# Editing a nanobody against a Bacillaceae DUF1871 protein

The target was a DUF1871 domain-containing protein from Bacillaceae, possibly a single domain of it.

Target sequence: MDKTVKLNIELGGILREWDPFAVGSDFYDTESADAIYAVHQLDDADQLAARIKEIYEFSFDAELSFENCRPIAVRLLQVKHHSACEL

Starting binder, a 122-residue nanobody: QVQLQESGGGSVQAGGSLTLSCAASGYTSSIRGYGWFRQAPGKENEGVAAIFTRRGRTTYADSVKGRFTISRDNAKDTVYLRMNSLKPEDTAIYYCASADTGKDVKALFDYWGQGTQVTVSS

The site spanned helices and loops, setting the target's hydrophobic F21, V23, F27, F58 and F60 among its acidic D26, D29, E31 and D61. The nanobody approached mainly through its CDR2 and CDR3 loops, with help from CDR1 and the framework. Numbering is sequential along each chain and follows no antibody scheme.

All structures and binding outcomes were predictions, with no measurements behind them. Each trial edited the best design so far, called the parent sequence.

## Trial 1: F52->S/A107->V

With F52->S/A107->V, predicted binding suffered badly. In CDR2, F52 had rested against target F60, while A107 in CDR3 had only grazed target F21 and A22. The variant could not be placed reliably. Losing hydrophobic cover for F60 was a plausible cause, though valine may have contributed.

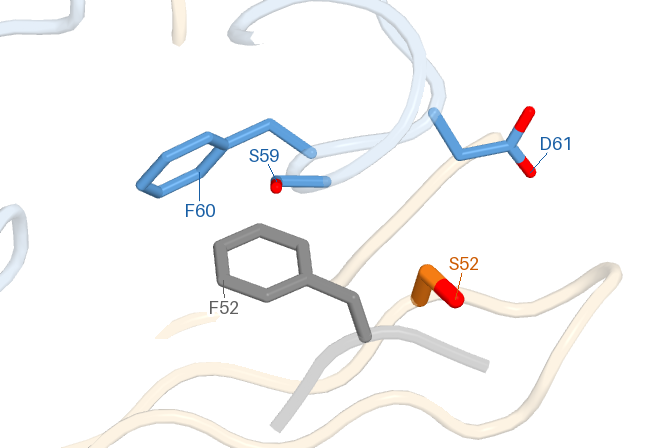
F52->S beside target S59, F60 and D61, with the old side chain gray, the new one orange and target residues blue. Each close-up shows one of several predicted models, with close polar atoms joined by dashes; the text follows the consensus of the predictions, so the two can differ.

## Trial 2: R57->V/F109->Y

For this binder, R57->V/F109->Y greatly hindered modelled binding. R57 in CDR2 had formed salt bridges with target D29 and E31, and F109 in CDR3 had leaned on target V23. No dependable pose emerged. Valine could not pair with acids, and tyrosine's hydroxyl may have suited the nonpolar contact poorly.

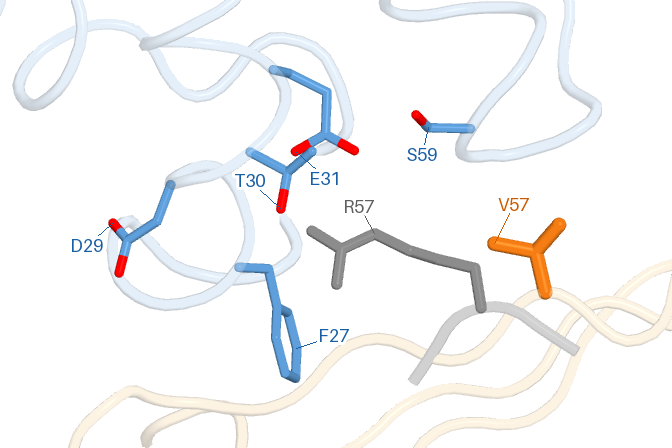
R57->V near target D29, E31 and S59.

## Trial 3: D104->E/L108->E

Predicted affinity for D104->E/L108->E declined from that of the parent sequence. In CDR3, D104 had hydrogen-bonded to target S65, while L108 had covered target F21 and V23 and bonded to the F21 backbone. The new pose was uncertain, but burying a charge in that hydrophobic patch was probably costly.

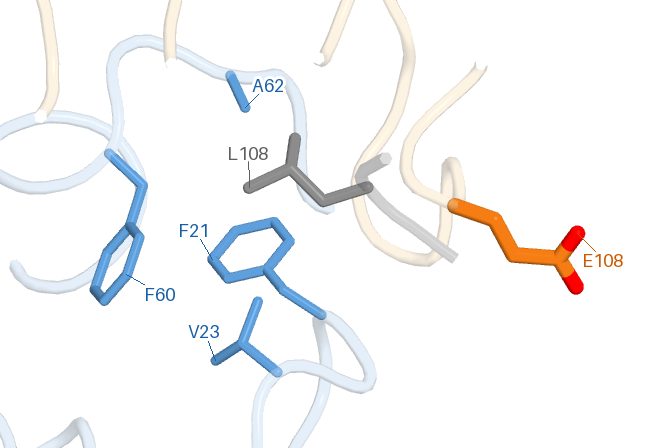
L108->E laid onto the earlier pose, near target F21, V23 and F60.

## Trial 4: R57->Y/T59->A

Applied to CDR2, R57->Y/T59->A was predicted to benefit binding. Y57 replaced the arginine's salt bridges with a hydrogen bond to target E31 and packing against target S59 and F60. A59 lost threonine's bond to the target F27 backbone but still touched that residue, which gained binder A61 as a neighbour and lost binder A50. Aromatic packing may have outweighed the lost polar contacts. Both edits were carried forward.

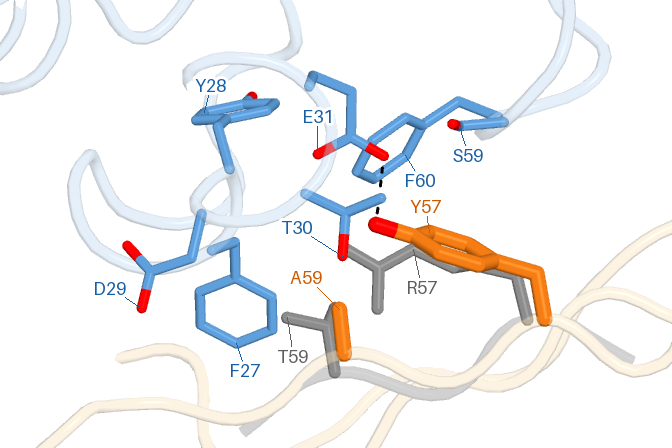
R57->Y/T59->A among target F27, E31, S59 and F60.

## Trial 5: F52->I/D110->Q

Here F52->I/D110->Q raised computed binding sharply. I52 met target F60 as phenylalanine had, and binder A50 regained target F27. Position 110 in CDR3 had no lasting target contact before or after. A better fit for isoleucine, or less negative charge facing an acidic target, might have helped; the contacts did not settle it. Both edits joined the parent sequence.

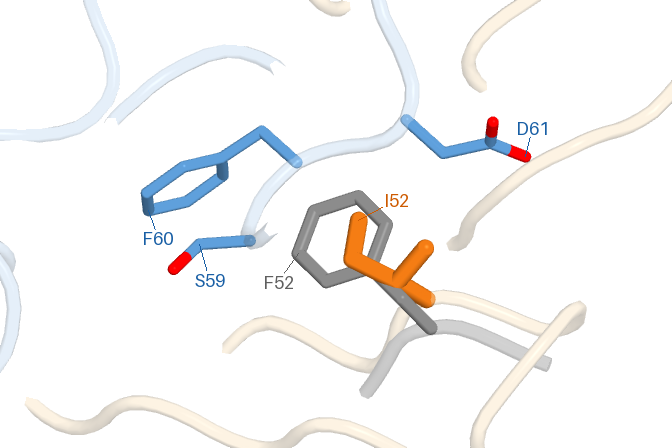
F52->I beside target S59, F60 and D61.

## Trial 6: I52->S/R55->A

With I52->S/R55->A, expected binding suffered heavily. I52 had covered target F60, and R55 in CDR2 had lain against target F58 and bonded to its backbone. No reliable pose remained. Shortening both side chains probably removed too much packing, though serine at 52 was again not tested alone.

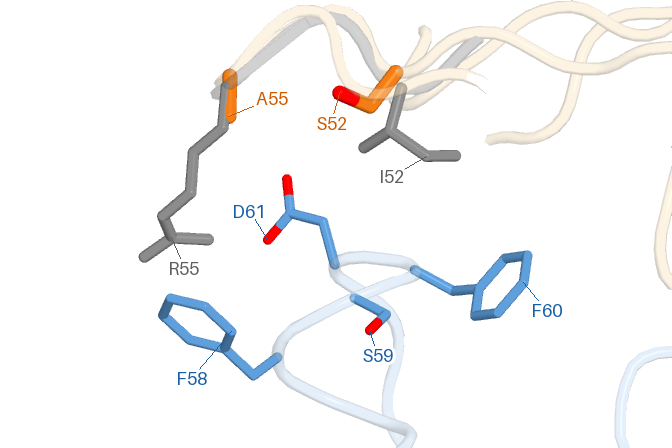
I52->S/R55->A laid onto the earlier pose, beside target F58 and F60.

## Trial 7: A50->S/Y57->F

The CDR2 pair A50->S/Y57->F strongly hindered predicted binding. S50 still touched target F27, but binder A61 no longer did. Lacking a hydroxyl, F57 lost the bond to target E31 and traded target F60 for F58. Either that loss or a polar serine against an aromatic ring could have been responsible.

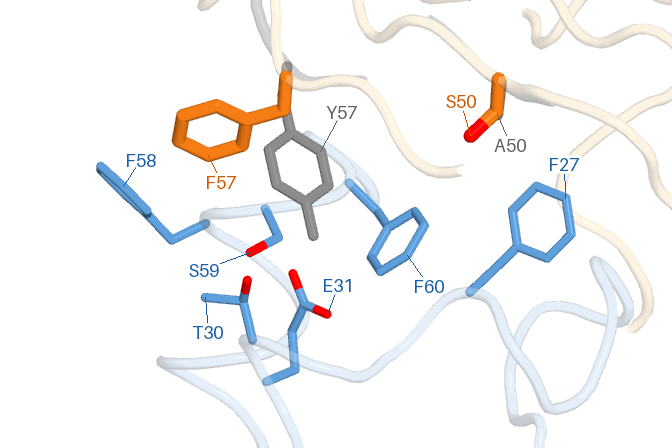
A50->S/Y57->F among target F27, E31, F58 and F60.

## Trial 8: G102->R/D104->P

Computed affinity for G102->R/D104->P improved on the parent sequence. In CDR3, G102 had only brushed target E63; R102 made a backbone-to-backbone hydrogen bond with it and a salt bridge to target D61. P104 exchanged aspartate's bond to target S65 for packing against target F21 and A62. Added positive charge and a stiffer loop plausibly suited this acidic, partly hydrophobic edge. Both edits were kept.

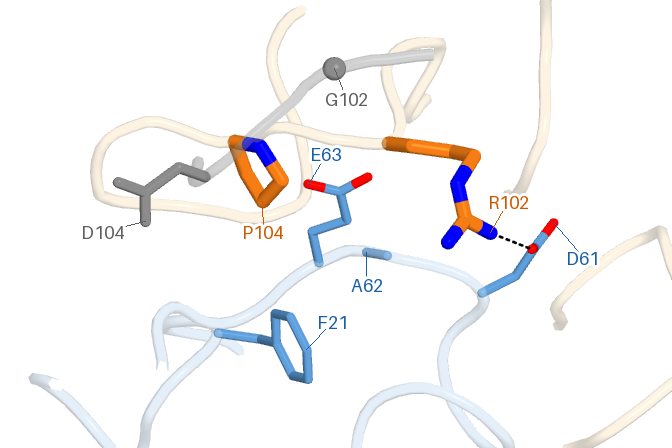
G102->R/D104->P near target F21, D61, A62 and E63, with the old binder laid onto the new pose.

## Trial 9: R32->I/K103->N

R32->I/K103->N was predicted to be highly detrimental to binding. R32 in CDR1 had held target D61 through a salt bridge and a bond to its backbone, whereas isoleucine scarcely reached it. N103 in CDR3 lost lysine's contact with target E63. Both edits removed positive charge beside target acids, a likely reason for the drop.

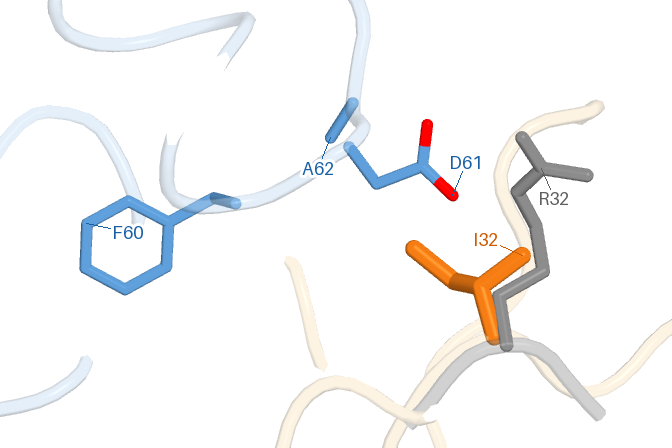
R32->I near target F60, D61 and A62.

## Trial 10: Y57->G/A107->D

Here Y57->G/A107->D lowered modelled binding steeply. Glycine gave up the contacts with target E31, S59 and F60. D107 merely skimmed target A22 while adding negative charge, and binder R102 lost its backbone bond to target E63. A gap in CDR2 and a disturbed CDR3 may both have mattered.

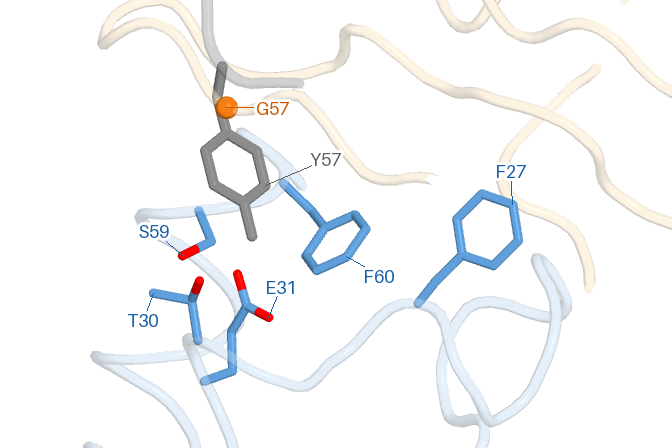
Y57->G near target E31, S59 and F60.

## Trial 11: K106->Q/F109->Y

With K106->Q/F109->Y in CDR3, predicted binding suffered severely. Position 106 stayed at the fringe, near target A22, but lost its charge. Y109 kept the contact with target V23, while binder L108 stopped packing against target F21. The added hydroxyl may have unsettled this hydrophobic cluster.

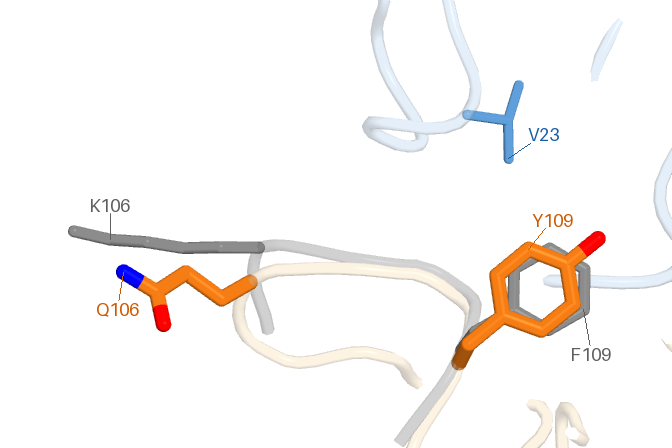
K106->Q/F109->Y with target V23.

## Trial 12: Y57->W/L108->P

For this binder, Y57->W/L108->P greatly hindered expected binding. The complex could not be modelled with confidence. Proline lacked the backbone NH that L108 may have offered target F21, and tryptophan replaced the tyrosine bonded to target E31 with a bulkier ring.

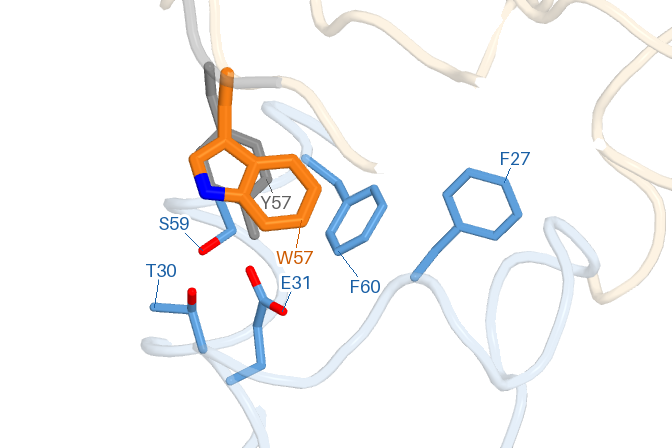
Y57->W near target F27, E31 and F60.

## Trial 13: R102->K/F109->Y

Predicted affinity for R102->K/F109->Y fell far below that of the parent sequence. K102 preserved the links to target D61 and E63, and Y109 still met target V23, but the binder's framework F37 lost its contact with V23. So small a change explained the drop poorly. Tyrosine at 109 was suspect, having also featured in trials 2 and 11, but was never isolated.

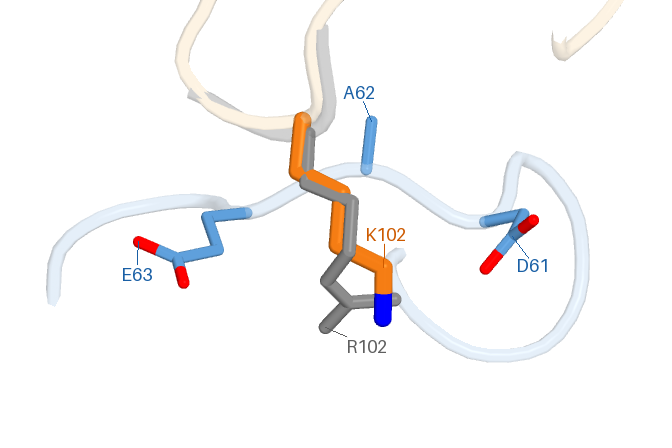
R102->K beside target D61, A62 and E63.

## Trial 14: R32->P/I52->F

R32->P/I52->F was predicted to be very damaging to binding. P32 lost arginine's hold on target D61, and binder R102 lost its bonds to target D61 and E63. F52 still met target F60. New packing, of binder T101 on target A62 and binder L108 on target F60, did not compensate, suggesting that the polar network around D61 mattered.

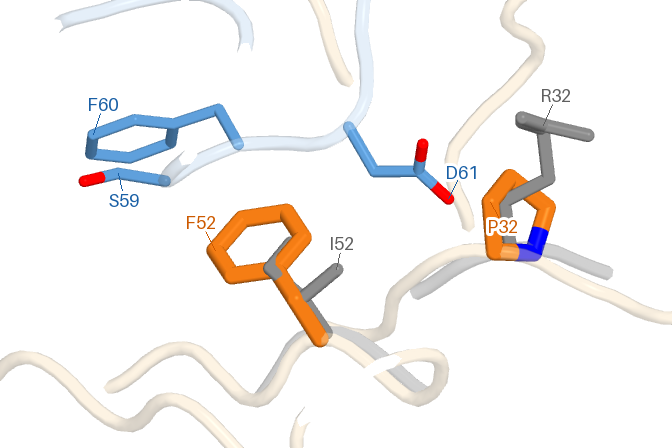
R32->P/I52->F beside target S59, F60 and D61.

## Trial 15: Y57->I/L108->Y

Here Y57->I/L108->Y lowered computed binding greatly. Y108 kept leucine's contacts, reached target F60 and A62, and bonded to the F60 backbone. However, I57 retained only target S59, and binder A61 left target F27. Either those losses dominated or the larger ring at 108 strained the fit.

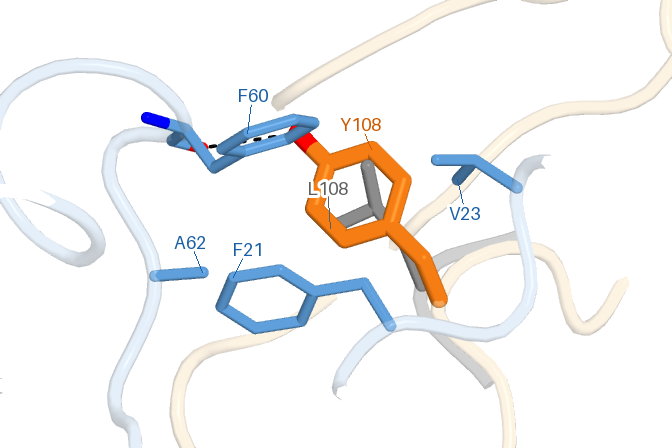
L108->Y among target F21, V23, F60 and A62.

## Trial 16: I52->H/R55->V

With I52->H/R55->V, modelled binding suffered badly. No trustworthy pose was found. Histidine brought polarity to where isoleucine had met target F60, and valine was perhaps too short to replace arginine against target F58.

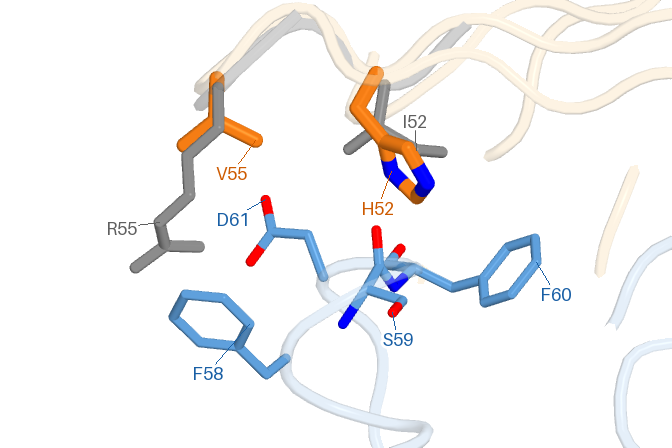
I52->H/R55->V laid onto the earlier pose, beside target F58 and F60.

## Trial 17: Y57->I/R102->L

For this binder, Y57->I/R102->L severely hindered predicted binding. Its placement became uncertain. Neither aliphatic side chain could supply the hydrogen bond to target E31 or the salt bridge to target D61, which probably weakened the hold of both loops.

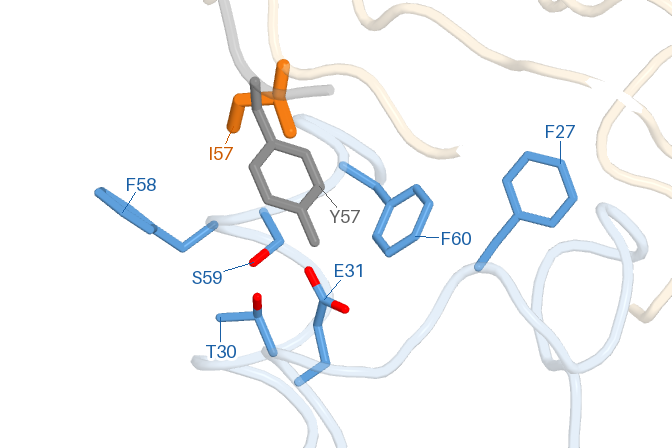
Y57->I near target E31, S59 and F60.

## Trial 18: P104->M/A107->E

Expected affinity for P104->M/A107->E declined sharply from that of the parent sequence. M104 lost proline's packing against target F21 and A22's neighbour in the interface, A62, and only grazed target P20 and E63. E107 hardly touched target A22. A looser loop and extra negative charge were both plausible causes.

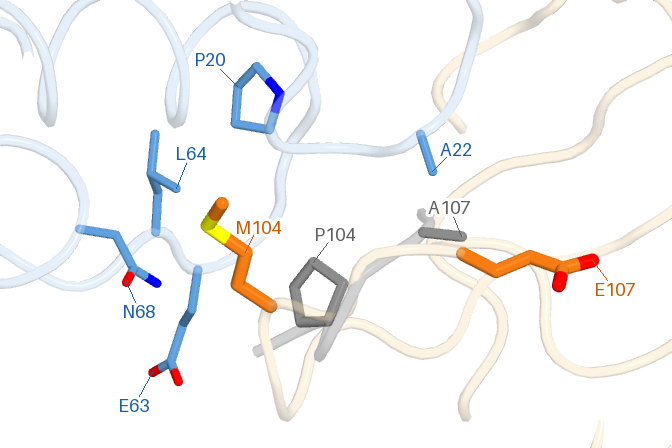
P104->M/A107->E near target P20, A22 and E63, with the old binder laid onto the new pose.

## The resulting design

The best design came from trial 8 and carried F52->I/R57->Y/T59->A/G102->R/D104->P/D110->Q. It was predicted to bind far better than the start, with a confidently modelled interface.

Final sequence: QVQLQESGGGSVQAGGSLTLSCAASGYTSSIRGYGWFRQAPGKENEGVAAIITRRGYTAYADSVKGRFTISRDNAKDTVYLRMNSLKPEDTAIYYCASADTRKPVKALFQYWGQGTQVTVSS

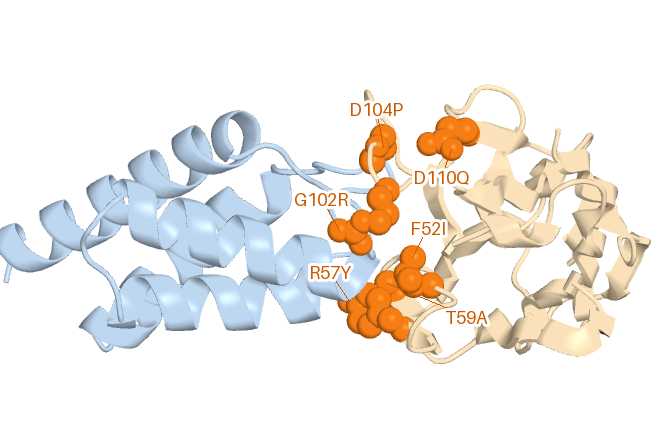
The whole final complex, with the target pale blue, the binder pale orange and side chains that differ from the start as orange spheres.

## What this target wanted

Because edits came in pairs, preferences at single positions remained inferences. In CDR2, the predictions favored isoleucine at 52 against target F60, and tyrosine at 57, which combined ring packing with a hydrogen bond to target E31. Small alanines at binder 50 and 59 accommodated target F27, and the long binder R55 reached target F58.

They also favored arginines at binder 32 and 102, which joined the unedited R54 around target D61, and lysine at 103 beside target E63. Nonpolar P104, L108 and F109 in CDR3 covered target F21, V23 and A62.

The changes to avoid, on these predictions, were polar residues at binder 50 or 52, replacing Y57 or R32, acids at 107 or 108, and tyrosine at 109. The favored designs laid nonpolar side chains against the target's phenylalanines and offered its neighbouring acids positive charges or hydrogen-bond donors.